User: What surface does this minibinder cover on its target, an MTTase N-terminal domain-containing protein from a Gemmatimonadota bacterium?

Target sequence: MRPDVMRDVAVVQYEFEAVGAPDGPHIALVTLGCDKNTVDSERILASSVGHGARVSSDVRRADVLIVNTCGFIQDAKEQSIETILDACDLKARGQLSAVVAVGCLVQRYKTELEHEIPEVDFLHGID

Starting binder: PPFSRPVREILVIIFAALMLIDFAEFVREGGDPREFLRDLRRKIRRFLERIPGPEVERDMARLFRIMRRLVLEVERERRRQ

Predicted complex (target, then binder):
């Protein structure tokens, strides 16, 4: 994944300043698609902060990246797949320890994603 | 080694948050408690296959007990109606 692509996706979709424990494990989250995904993303982040994590949209400082995917329309599906692949490239280069993909793309295509992108550490569908 | 201890802790936190989202959906849709708990066991098993460790196993056991209690309370509330 190219650094410019990840920054462009984060800027277009959602940016926020880091919150949570300053010394806590760092989670970055990229939210793709619609307002519904934003709500689910906020629930994941709030729970994570409540358990002592630091969360942000800054992929370059994170230990774990969560990609909250969208599969409702073709452009969002393609963007979600590209974002997952870019995250996996960051992991392969040692910038991330783990990649988690969630959301409606995962809900619809979990088996195919497991087969085609086995590098993703955890997949969870959200409708 | 696949993950450091702090990373395993993060992944447990993320998994727990996702199971709470699934629980909220189960409540809203009036889902089957036994099916939900069977699916939860399966999801925990798959998680442990990817993120092994004795502390992760302990955390998953705690998570299952908490979630089972929540599901049983929902079942009891439904029966009162």
């Amino acid at each position: 994944m190219r650094p410019d692509v990840m920054r462009d996706v984060a800027v277009v979709q959602y940016e926020f300043e880091a919150v949570g424990a300053p010394d806590g494990p760092h989670i970055a989250l990229v939210t793709l698609g619609c307002d519904k995904n934003t709500v689910d993303s906020e629930r994941i982040l709030a729970s994570s902060v409540g358990h002592g994590a630091r969360v942000s949209s800054d992929v370059r400082r994170a230990d774990v990246l969560i990609v909250n995917t969208c599969g409702f329309i073709q452009d969002a599906k393609e963007q979600s797949i590209e974002t997952i692949l870019d995250a996996c490239d960051l992991k392969a280069r040692g910038q991330l320890s783990a990649v988690v993909a969630v959301g409606c793309l995962v809900q619809r295509y979990k088996t195919e994603l497991e087969h085609e992108i086995p590098e993703v550490d955890f997949l969870h569908g959200i409708d | 080694p696949p993950f450091s201890r702090p990373v395993r802790e993060i992944l447990v936190i993320i998994f727990a948050a996702l199971m709470l989202i699934d629980f909220a959906e189960f409540v809203r849709e009036g889902g089957d408690p036994r099916e939900f708990l069977r699916d939860l066991r399966r999801k925990i098993r798959r998680f442990l296959e990817r993120i092994p460790g004795p502390e992760v196993e302990r955390d998953m056991a705690r998570l299952f007990r908490i979630m089972r209690r929540l599901v049983l309370e929902v079942e009891r509330e439904r029966r009162r109606q």

Expert: It covers a largely hydrophobic patch of strands, including target I27, V64, I66 and F122, and a neighbouring helix bearing R43, I44 and H51. The binder's first helix lays I10, I14, L18 and I21 across this surface, while its second helix reaches target F122 and H124. All structures and binding effects described here are computed predictions, not measurements.

User: The first round changes the binder from I to N at position 10 and R to M at position 46. What happens?

Expert: Predicted affinity decreases. The binder adopts a different pose, with N10 against target R43 and I44, whereas I10 lies on P25, I27 and V64. Binder M46 also loses arginine's salt bridge to target E114. A polar residue may suit the hydrophobic site poorly, but neither change is isolated.

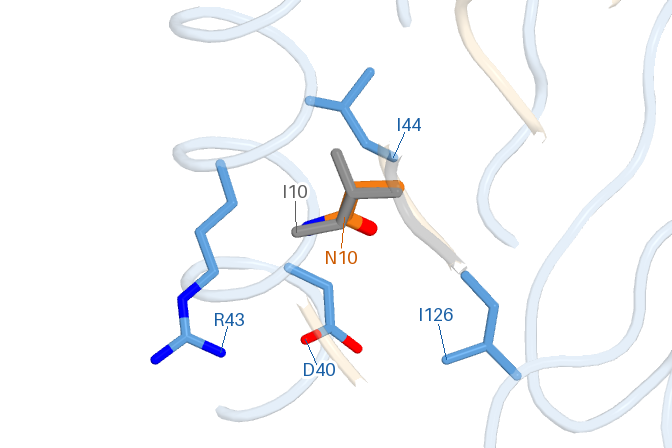
I to N at position 10 near target R43 and I44, with the old binder overlaid on the new pose, the old side chain gray, the new one orange and target residues blue. These views use one predicted model apiece and draw its polar contacts as dashes; the text goes by what most predictions agree on, which may be fewer bonds.

User: What about D to L at position 22 with R to D at position 46?

Expert: Computed binding goes down sharply. No reliable pose emerges, so the new contacts are unknown, though leucine cannot supply binder D22's hydrogen bond to target H124.

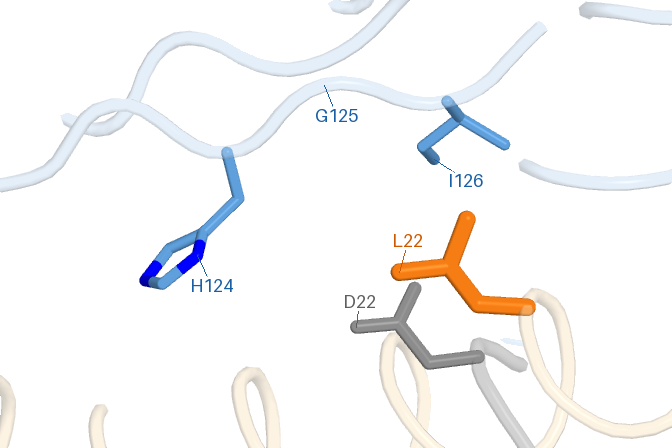
D to L at position 22, near target H124.

User: And I to M at position 10 with D to Y at position 22?

Expert: This comes out far behind in the prediction. The binder again cannot be placed with confidence. Either disturbed packing around target I27 or loss of the aspartate's bond to H124 could contribute.

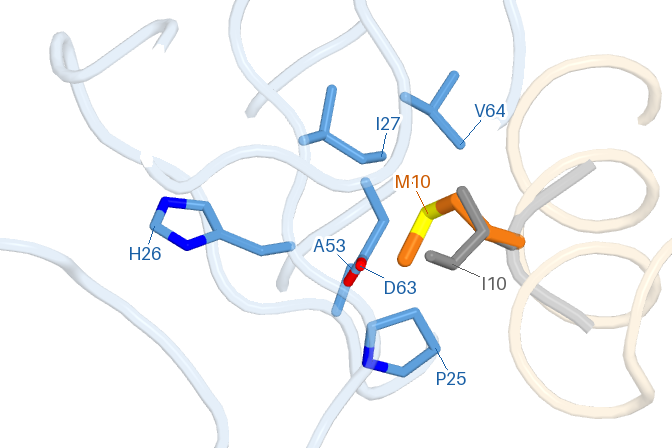
I to M at position 10, near target P25, I27 and V64.

User: Next is L to M at position 11 with E to H at position 29.

Expert: Predicted affinity increases, and this replaces the start as the working design. Binder L11 touches target A98, while M11 reaches V64 and V100, and binder I14 also gains contact with V64. Position 29 has no lasting target contact either way, so flexible methionine fitting against the strands is the likelier cause.

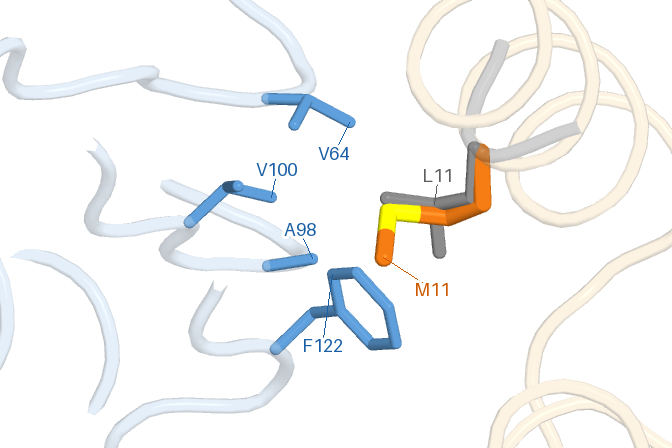
L to M at position 11, near target V64, A98 and V100.

User: How do I to R at position 21 and E to K at position 25 fare?

Expert: The predicted effect is negative. Binder R21 and K25 form salt bridges with target D40 and D127, respectively, but position 21 leaves target R43 and I44, and binder I14 leaves I27 and V64. The new charge pairs apparently do not repay the lost packing.

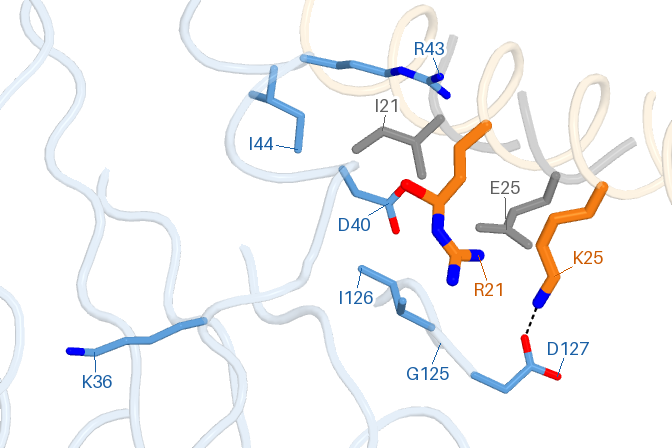
I to R at position 21 and E to K at position 25, near target D40, R43 and D127.

User: What about I to L at position 10 with I to S at position 21?

Expert: Computed binding goes down. Binder L10 keeps most of isoleucine's contacts, while S21 trades packing for hydrogen bonds to target D40 and R43. Binder I14 loses target V64 and V100, which may matter, though either change could be responsible.

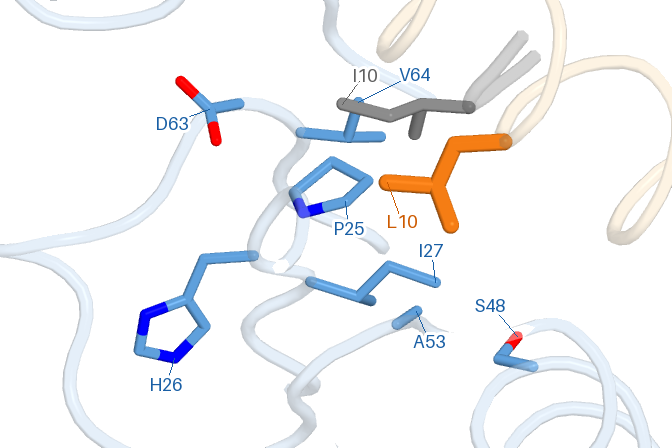
I to L at position 10, near target P25, I27 and V64.

User: And I to K at position 21 with R to H at position 50?

Expert: Predicted affinity decreases greatly. In the working design, binder I21 rests on target R43, I44 and I126, and binder R50 bonds to the backbone of target D121. Without a dependable new pose, contacts cannot explain the drop.

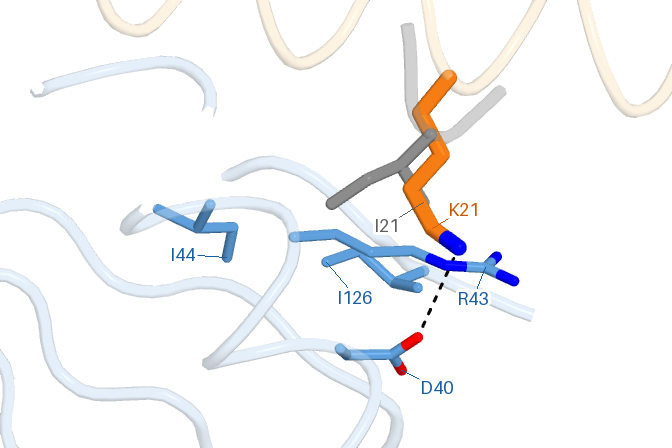
I to K at position 21, near target D40, R43 and I44.

User: This round pairs I to M at position 10 with F to Y at position 15.

Expert: The pair comes out far behind in the prediction. Binder M10 keeps the same partners, and Y15 still lies against target F122, so the contacts leave the loss unexplained. Side-chain shape or the added hydroxyl may be poorly tolerated.

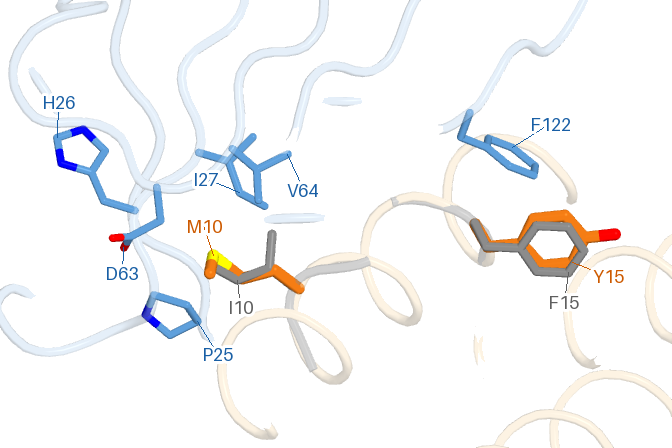
I to M at position 10 and F to Y at position 15, near target I27, V64 and F122.

User: What follows from D to R at position 39 with R to E at position 46?

Expert: Computed binding goes up, and both changes join the working design. Binder R46 puts a positive charge beside target K110, whereas E46 forms a salt bridge with it. Turning repulsion into attraction probably explains the gain, since position 39 makes no stable target contact before or after.

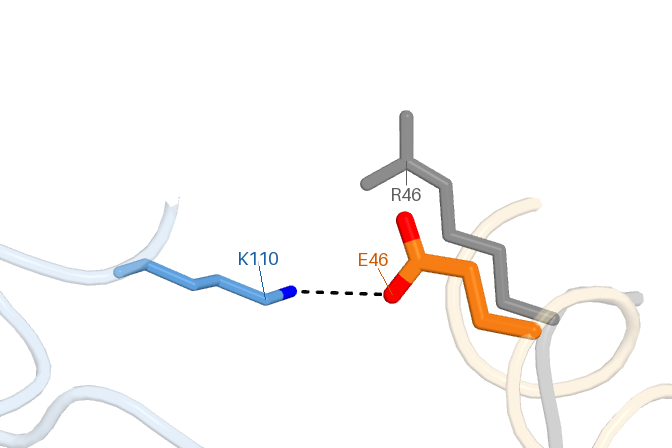
R to E at position 46, near target K110.

User: And I to M at position 21 alone?

Expert: Predicted affinity is about unchanged, so the working design keeps isoleucine. Methionine holds on to target R43 and I44 and swaps I126 for D40, seemingly an even trade.

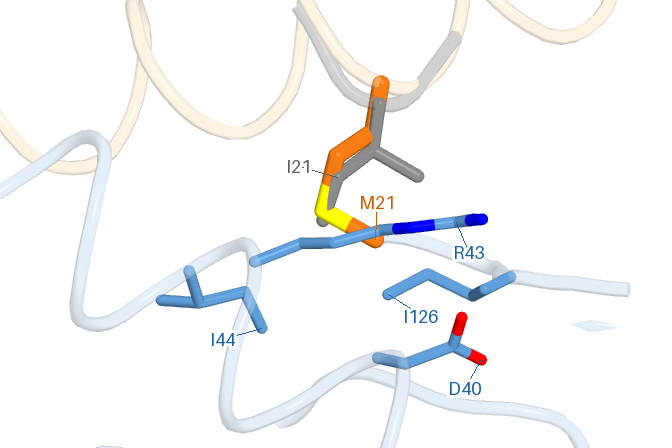
I to M at position 21, near target D40, R43, I44 and I126.

User: What does D to S at position 22 do?

Expert: The predicted effect is strongly negative. Binder D22 hydrogen-bonds to target H124, but the shorter, uncharged serine only grazes it, and binder I21 loses target I126. This lone change suggests that losing aspartate also hurts in the earlier pairs.

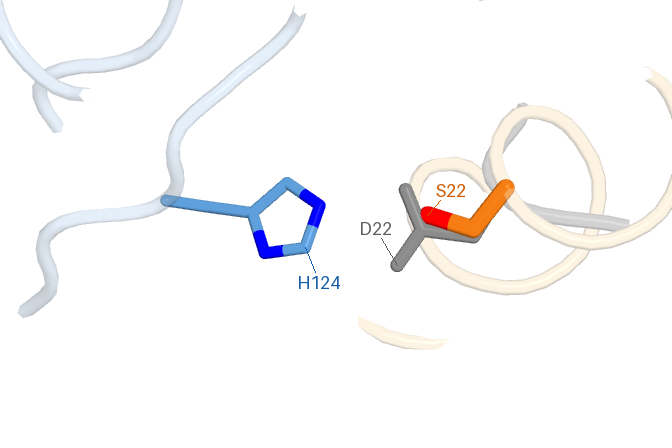
D to S at position 22, near target H124.

User: How about L to Y at position 18?

Expert: Computed binding goes down steeply. Binder L18 nestles among target I44, V102, F122 and H124, while tyrosine yields no trustworthy pose. Its larger ring and polar tip probably do not fit there.

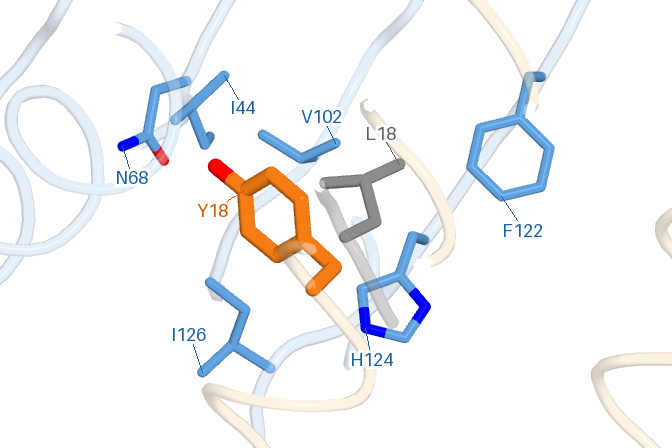
L to Y at position 18, near target I44, V102, F122 and H124.

User: And I to N at position 21?

Expert: It comes out ahead in the prediction and enters the working design. Binder N21 gives up some of isoleucine's packing but hydrogen-bonds to target R43 while still lying against it. Binder A17 and A24 gain contact with target I44 and R43, respectively. A compact amide seems to suit this charged edge.

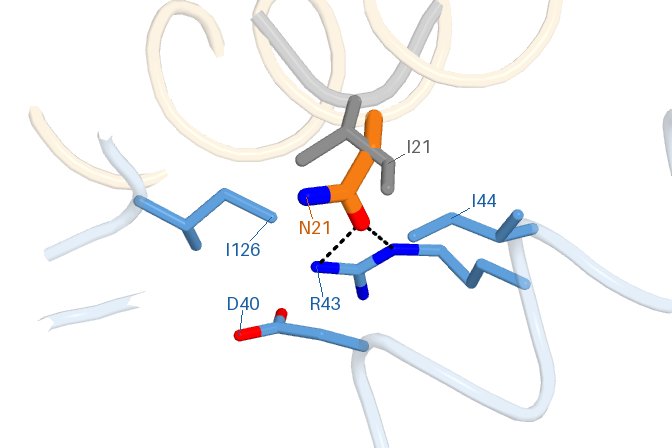
I to N at position 21, near target D40, R43 and I44.

User: Next comes P to R at position 6 with R to K at position 50.

Expert: The predicted effect is positive, and both are carried forward. Binder P6 has no persistent contact, whereas R6 forms a salt bridge with target D63. Binder K50 loses arginine's hydrogen bond to the backbone of target V120 and only brushes D121 and F122. The new bridge plausibly outweighs that loss.

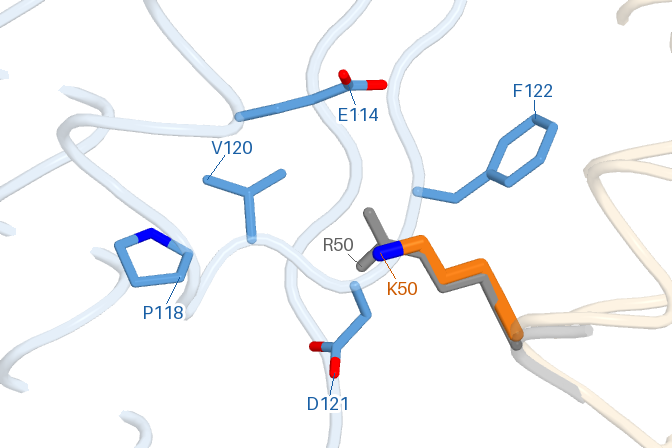
R to K at position 50, near target V120, D121 and F122.

User: What about R to F at position 6 with E to K at position 46?

Expert: Predicted affinity decreases. Binder F6 leans on target P25 and D63 without the salt bridge, and binder K46 returns a positive charge to target K110's side. Both lost charge pairs may contribute.

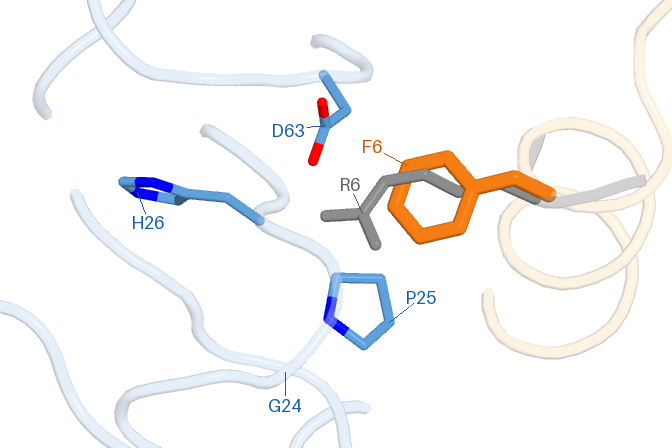
R to F at position 6, near target P25 and D63.

User: And L to E at position 20 with K to T at position 43?

Expert: Computed binding goes up, and the working design takes both. Binder L20 scarcely reaches target S47 and H51, while E20 hydrogen-bonds to both. Binder T43 gives up lysine's bond to target H124, but binder M19 now touches that histidine. The better polar match at position 20 is a likely, though unisolated, cause.

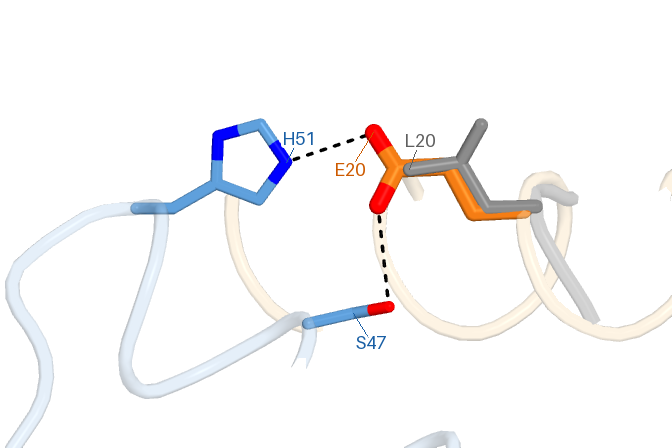
L to E at position 20, near target S47 and H51.

User: Which design is best overall?

Expert: That last working design, which comes out far ahead of the start in the prediction and has a confidently modelled interface.

Final binder: PPFSRRVREIMVIIFAALMENDFAEFVRHGGDPREFLRRLRRTIREFLEKIPGPEVERDMARLFRIMRRLVLEVERERRRQ

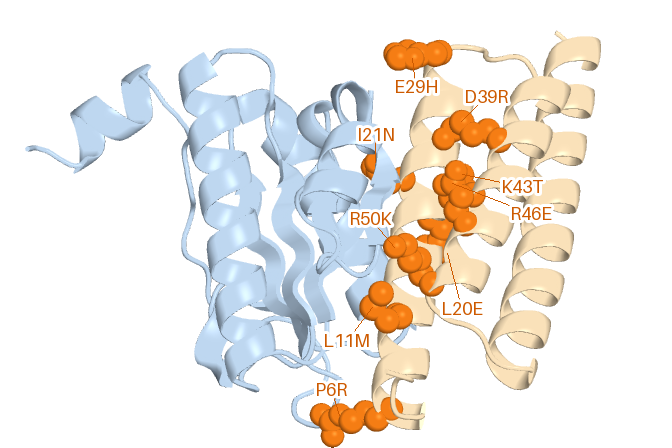
The final complex, with the target pale blue, the binder pale orange and side chains that differ from the start as orange spheres.

User: So what does this target want from a binder?

Expert: The predictions favor a hydrophobic helix face, with binder I10, M11, I14 and L18 on the target's strands and binder F15 and F47 against target F122. Lone changes give the clearest support for leucine at 18, aspartate at 22 to bond with target H124, and asparagine at 21 to bond with target R43.

Around that core, paired changes point to matching polar partners: binder R6 for target D63, binder E46 for target K110, and binder E20 for target S47 and H51.

The predictions argue against tyrosine at binder position 18 and against replacing D22. With less certainty, because the changes come in pairs, they also disfavor replacing binder I10, tyrosine at 15, and a positive charge at 21 or 46.